The surface that this binder covered on XapR, the xanthosine operon regulatory protein of Pseudomonadota, was mostly the side of one helix. It ran from a pair of prolines past an isoleucine and a histidine to several polar and charged residues, with a nearby strand and loop supplying arginines.

Target sequence: MERTHRIDLKLLRYFLAVAEELHFGRAAARLNMSQPPLSIHIKDLEQQLGTLLFVRHSRSVALTHAGKILMEESRRLLSSANQALARVEQIGGVRRDG

Starting minibinder, 83 residues: SYIEFTYEDYLIIVEFANEIAGRELTEEEKEELKEYLDKKEEDFNSMIKYAKSIFPNKSYQELYEMFKDDFFEFVADKFLESR

All structures and changes in binding described here were computed, and none was measured. The binder's second and third helices lay against the target from Gln35 to Gln47, while its first helix reached the target's Arg59. Each trial mutated the parent, meaning the best design up to that point. Mutated residues always belong to the binder, and the partners they touch belong to the target.

Trial 1 was Phe55Tyr/Met66Gln/Phe67Trp. Phe55, in a loop, lay against Lys43, Asp44 and Gln47; in the third helix, Met66 touched Lys43, and Phe67 touched Ile40 and Lys43. In the computational screen, the set was predicted to weaken binding greatly. No reliable complex emerged. Added polarity and bulk may have disturbed this cluster, but no single mutation could be blamed.

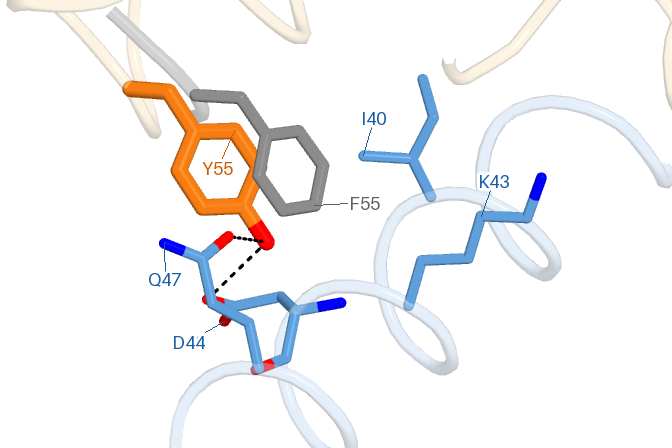
Phe55Tyr near the target's Ile40, Lys43, Asp44 and Gln47, with the old side chain gray, the new one orange and target residues blue. Only one of the repeated predictions is pictured each time, with dashes for its possible hydrogen bonds; the discussion ignores those that don't recur across predictions.

Trial 2, Glu15Tyr/Glu19Gly, altered the first helix, where Glu19 rested against Arg59 and Glu15 had no lasting partner. The takeaway was that predicted binding deteriorated. Neither replacement held on to the target. Glycine removed the side chain beside Arg59 and may also have loosened the helix.

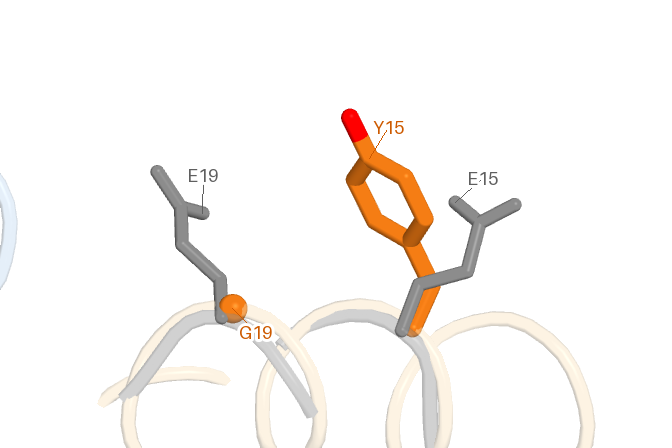
Glu19Gly and Glu15Tyr, with the old binder superposed on the new pose and no target residue near enough to draw.

Trial 3, Glu19Asp/Phe74Met, shortened the acid beside Arg59 and replaced the third-helix ring covering Gln35 and Pro36. Relative to the parent, the pair made the modelled interaction stronger. Asp19 formed a backbone hydrogen bond with Arg59, and Met74 kept the ring's partners. The binder's Ile54 gained contact with Ile40, while its Phe55 lost Gln47. Either the hydrogen bond or methionine's flexible fit could have helped, and both mutations entered the parent.

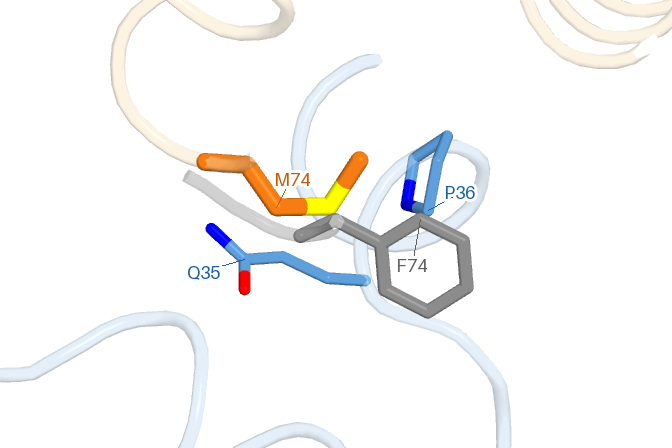
Phe74Met beside the target's Gln35 and Pro36.

Trial 4 was Tyr50Gln/Lys58Glu/Phe67Gln. Tyr50, in the second helix, lay across Pro37, Ile40 and His41 and hydrogen-bonded to the histidine; Lys58, in the loop, grazed Gln47; Phe67 covered Ile40 and Lys43. Swapping in these residues was expected to leave a far weaker binder. The complex could not be modelled with confidence, plausibly because glutamines replaced the rings flanking the hydrophobic Ile40.

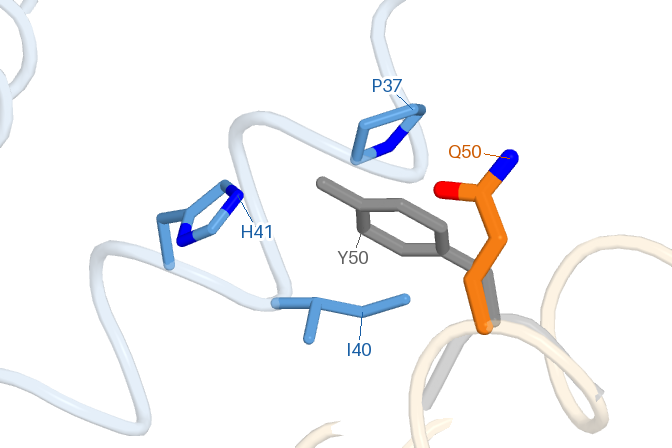
Tyr50Gln superposed on the parent's pose, with the target's Pro37, Ile40 and His41.

Trial 5 was Ile54Met/Glu73Asp. Ile54, in the second helix, touched Ile40, His41 and Asp44, and Glu73, in the third, formed a salt bridge with Arg56. The screen predicted weaker binding. Met54 kept the same partners and the binder's Phe55 regained Gln47, but the shorter Asp73 lost the bridge. That loss or a looser fit of methionine could have been responsible.

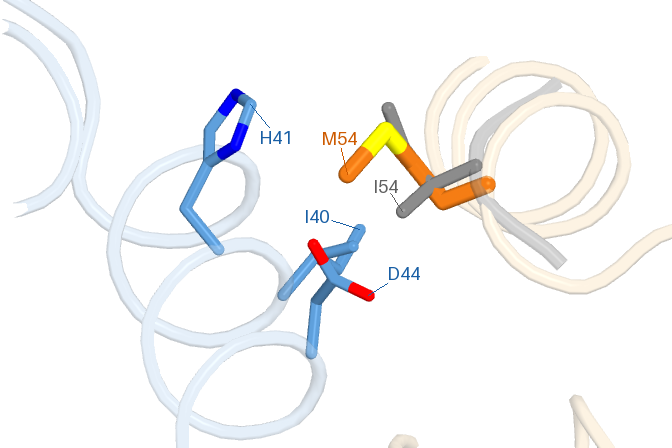
Ile54Met with the target's Ile40, His41 and Asp44.

Trial 6, Met47Tyr/Lys58Gln, replaced the second-helix methionine lying on Pro36 and Ile40 and the lysine at the fringe of Gln47. Here predicted binding deteriorated sharply. Tyr47 retained methionine's partners, Gln58 made no lasting contact, and the binder's Phe55 reached Gln47. These contacts did not explain so large a decline.

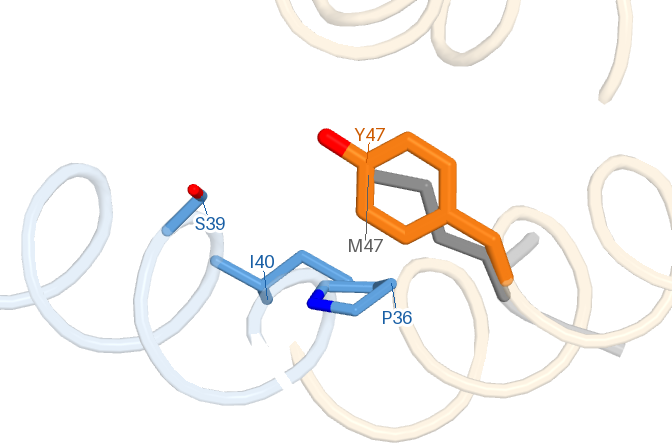
Met47Tyr near the target's Pro36, Ser39 and Ile40.

Trial 7, Lys52Tyr/Ile54Tyr, changed the second helix at Lys52, which had no steady partner, and at Ile54, which met Ile40, His41 and Asp44. Against the parent, the computed interaction was weaker. Tyr52 remained unengaged, Tyr54 lost Asp44, and the binder's Tyr50 no longer nestled against His41, although its Phe55 gained Gln47. The larger ring at 54 may have crowded its neighbour.

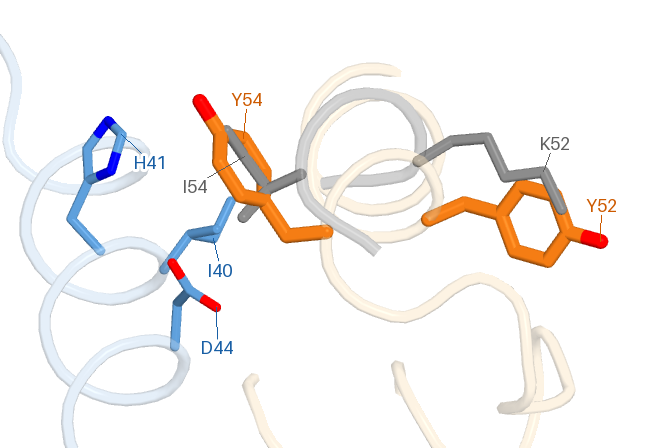
Ile54Tyr and Lys52Tyr, with the target's Ile40, His41 and Asp44.

Trial 8, Lys58Gly/Glu73Ser, removed the lysine brushing Gln47 and the glutamate paired with Arg56. The swap was predicted to leave the binder about as good as before, and the parent stayed. Gly58 had no partner, Ser73 only skimmed the target's Ser58, and the binder's Asp70 gained a hydrogen bond to Ser39. The salt bridge thus seemed dispensable or readily compensated, which cast suspicion on Ile54Met in trial 5.

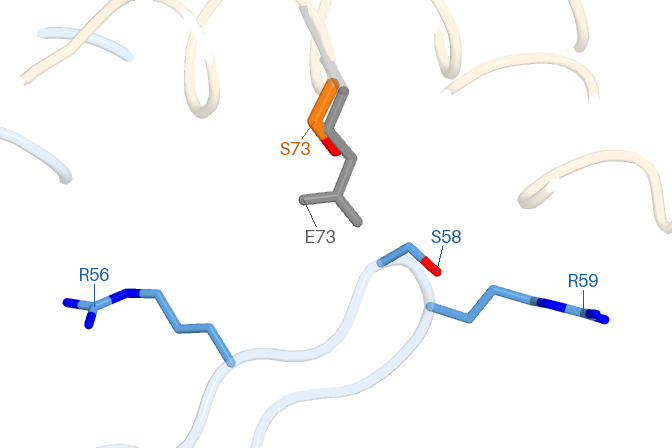
Glu73Ser near the target's Arg56, Ser58 and Arg59.

Trial 9 was Met47Leu/Ile54Arg, at the positions covering Pro36 and Ile40, and Ile40, His41 and Asp44, respectively. The screen forecast weaker binding. Leu47 kept its partners, while Arg54 formed a salt bridge with Asp44 but left Ile40 and His41. Elsewhere, the binder gained contacts with Pro36, Ser39 and Gln47, but its Tyr50 lost Pro37 and its Glu73 lost Arg56. An exposed ion pair, competing with water, may have been poor payment for nonpolar contact.

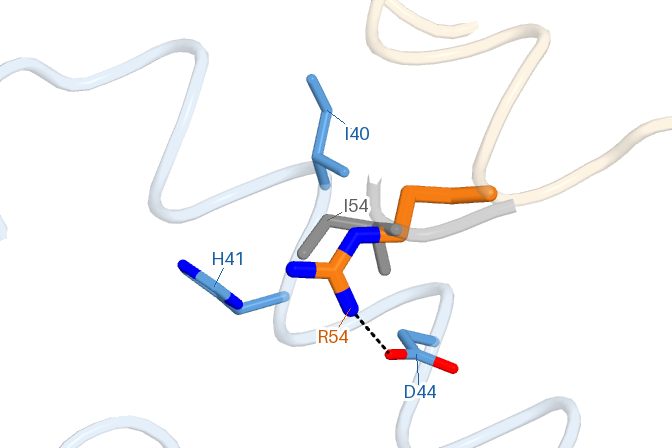
Ile54Arg with the target's Ile40, His41 and Asp44.

Trial 10, Met47Val/Phe55Tyr, shortened the residue over Pro36 and Ile40 and added a hydroxyl to the ring against Lys43 and Asp44. The upshot was a steep fall in predicted binding, with no trustworthy pose. Valine has less reach and suits helices less well than methionine. Phe55Tyr had also appeared in trial 1, making it suspect, though it was never tested alone.

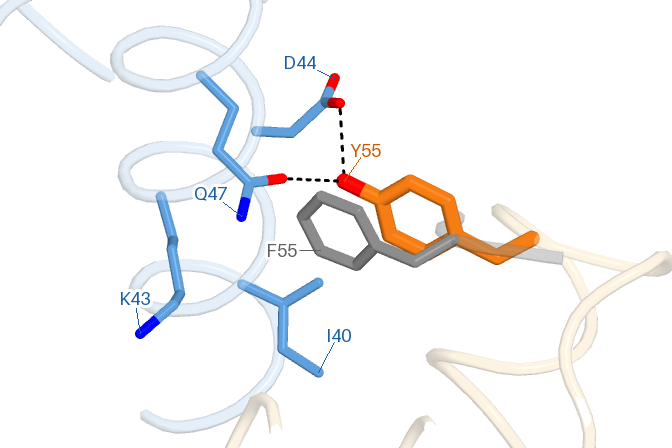
Phe55Tyr beside the target's Ile40, Lys43, Asp44 and Gln47.

Trial 11, Ala51Thr/Lys58Gln, changed the small second-helix residue facing Ile40 and the lysine skirting Gln47. Compared with the parent, the modelled interaction was weaker. Both replacements kept those contacts, but the binder shifted, gaining contacts with Gln35, Ser39 and Gln47 while its Tyr50 lost Pro37 and His41, hydrogen bond included. Threonine's branch probably needed more room than Ile40 allowed.

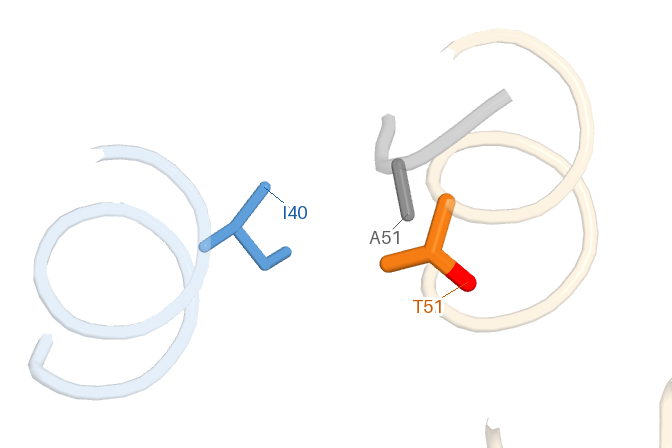
Ala51Thr facing the target's Ile40.

Trial 12, Ala51Phe/Met74Ser, enlarged the residue against Ile40 and shrank the one over Gln35 and Pro36. The exchange was expected to leave a much weaker binder. No dependable arrangement was found. Phenylalanine may have held the helices apart, and serine may have left the proline uncovered.

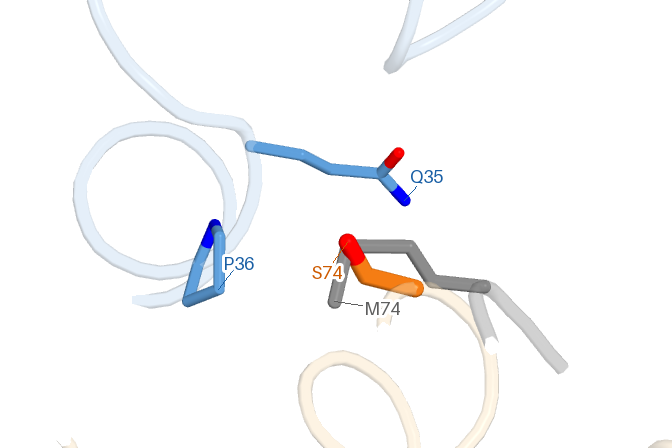
Met74Ser near the target's Gln35 and Pro36.

Trial 13 was Ile54Tyr/Phe55Leu. Ile54 had met Ile40, His41 and Asp44, and Phe55 had met Lys43 and Asp44. The screen predicted that binding would weaken. Tyr54 again touched Ile40 and His41 without Asp44, and Leu55 merely brushed Gln47. Neither now covered Asp44, suggesting that the original shapes better fitted this end of the target helix.

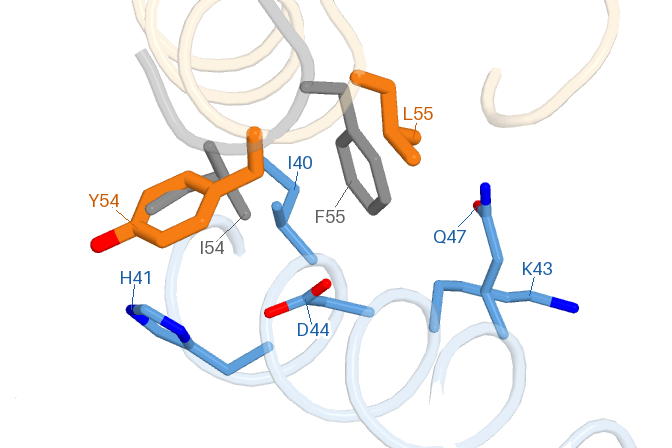
Ile54Tyr and Phe55Leu with the target's Ile40, His41, Lys43, Asp44 and Gln47.

Trial 14, Phe67Arg/Met74Gln, replaced the third helix's contacts with Ile40 and Lys43 and with Gln35 and Pro36. The result was that predicted binding deteriorated severely, and the binder's placement became uncertain. Both mutations put polar groups where nonpolar ones had been, and arginine would also have brought positive charge near Lys43.

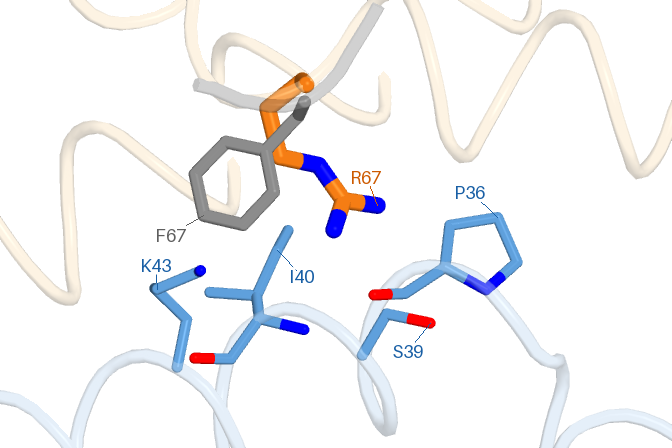
Phe67Arg superposed on the parent's pose, with the target's Pro36, Ser39, Ile40 and Lys43.

Trial 15 was Phe67Leu/Phe71Tyr/Met74Tyr, all in the third helix. Phe67 touched Ile40 and Lys43, Phe71 had no steady partner, and Met74 touched Gln35 and Pro36. Relative to the parent, the set made the predicted interaction stronger. Leu67 and Tyr74 kept their predecessors' partners, and Tyr71 reached Pro36. The binder's Asp70 hydrogen-bonded to Ser39, while its Ile54 lost Ile40. Aromatic faces stack well against proline, which may explain the gain, though the credit could not be divided. All three mutations were carried forward.

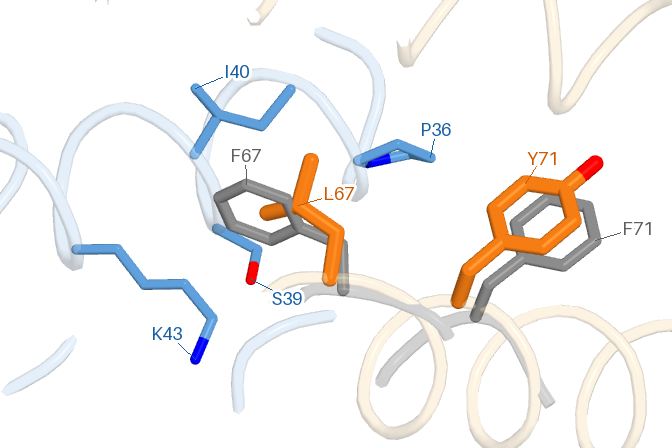
Phe67Leu and Phe71Tyr near the target's Pro36, Ser39, Ile40 and Lys43.

Trial 16 was Ile20Tyr/Lys58Gln. Ile20, in the first helix, made a backbone hydrogen bond with Arg59, and Lys58 grazed Gln47. Swapping in the pair left an about equally good binder in the model, so the parent was retained. Tyr20 leaned on Arg59 in place of the hydrogen bond, and Gln58 still brushed Gln47. This apparent tolerance pointed toward the mutations at 47 and 51 as the causes in trials 6 and 11.

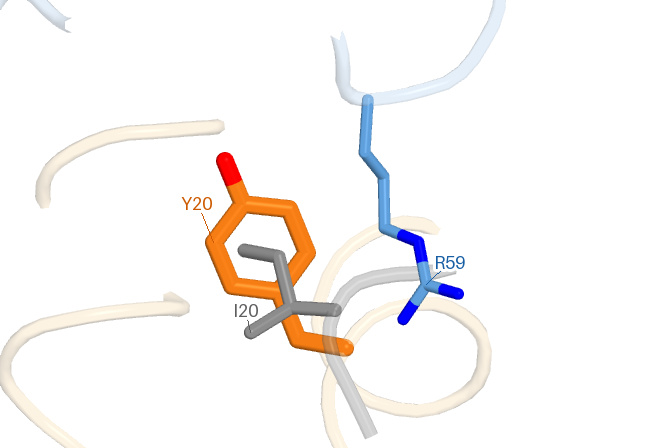
Ile20Tyr beside the target's Arg59.

Trial 17 was Asp19Gln/Met47Arg/Glu73Thr. Asp19 by now only skimmed Arg59, Met47 lay on Pro36 and Ile40, and Glu73 paired with Arg56. In the screen, the set was predicted to weaken binding greatly, and it gave no credible complex. Since Glu73 had seemed expendable, a charge placed against proline and isoleucine was the likeliest cause.

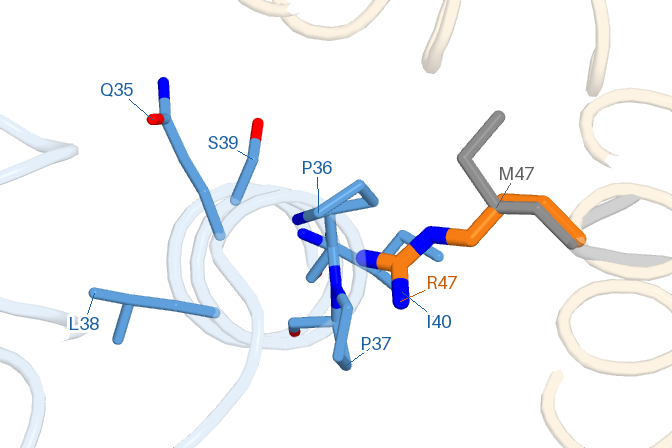
Met47Arg superposed on the parent's pose, with the target's Gln35 through Ile40.

Trial 18, Glu4Lys/Met47Trp, changed a residue near the binder's amino terminus with no lasting partner, and the methionine on Pro36 and Ile40. The takeaway was that predicted binding improved. Lys4 stayed unengaged, while Trp47 gave up Ile40 and spanned Pro36 and Pro37. The broad indole plausibly suited the paired prolines, whereas tyrosine, in an earlier parent, had not picked up Pro37. An indirect effect of Lys4 could not be excluded, and both mutations were kept.

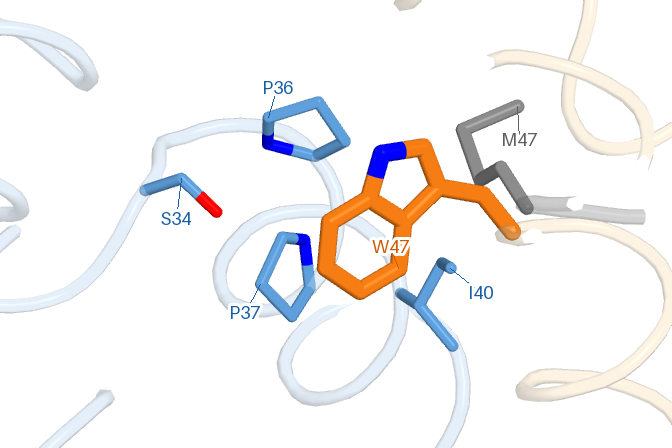
Met47Trp with the target's Ser34, Pro36, Pro37 and Ile40.

Trial 19 was Phe16Tyr/Phe55Val. Phe16, in the first helix, had no steady target contact, while Phe55 lay against Asp44 and Gln47. Measured against the parent in the model, the pair made the predicted interaction far weaker. No pose could be trusted. Valine probably could not replace the ring's surface, although a hydroxyl at 16 might also have disturbed the binder's fold.

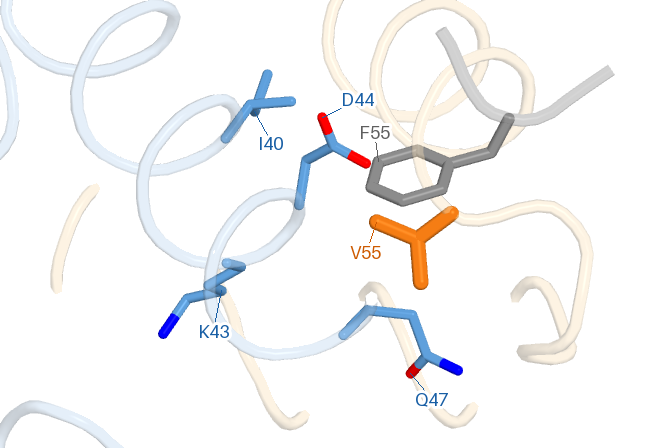
Phe55Val near the target's Ile40, Lys43, Asp44 and Gln47.

The best design was therefore that of trial 18, which differed from the start by Glu4Lys/Glu19Asp/Met47Trp/Phe67Leu/Phe71Tyr/Phe74Tyr. It was predicted to bind far better than the starting design, and its interface was modelled with confidence.

Final sequence: SYIKFTYEDYLIIVEFANDIAGRELTEEEKEELKEYLDKKEEDFNSWIKYAKSIFPNKSYQELYEMLKDDYFEYVADKFLESR

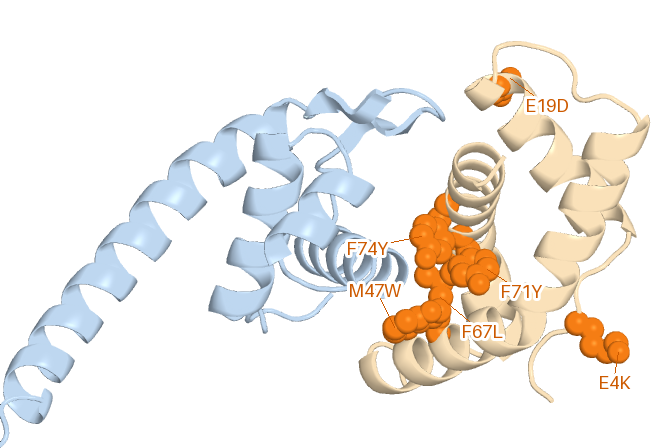
The whole final complex, with the target pale blue, the binder pale orange and side chains that differ from the start as orange spheres.

The predictions favored aromatic cover for the target's prolines: binder Trp47 across Pro36 and Pro37, Tyr71 on Pro36, and Tyr74 on Gln35 and Pro36. Around the target's Ile40 they favored a small Ala51 and a nonpolar residue of moderate size, Leu67. Binder Tyr50 combined contact with Pro37 and a hydrogen bond to His41, while Ile54 and Phe55 covered the target's Asp44 and Gln47 and were never replaced with advantage. Binder Asp70 supplied polar complementarity, with a hydrogen bond to Ser39 and a salt bridge to Lys43. Positions 20, 58 and 73 appeared more tolerant.

With the caution that mutations always came in groups, the predictions argued against enlarging binder position 51, putting arginine or small polar and amide side chains at the nonpolar contacts of 47, 67 and 74, and giving up hydrophobic contact at 54 for a salt bridge. They favored close nonpolar fit along the target helix, with broad rings over its prolines.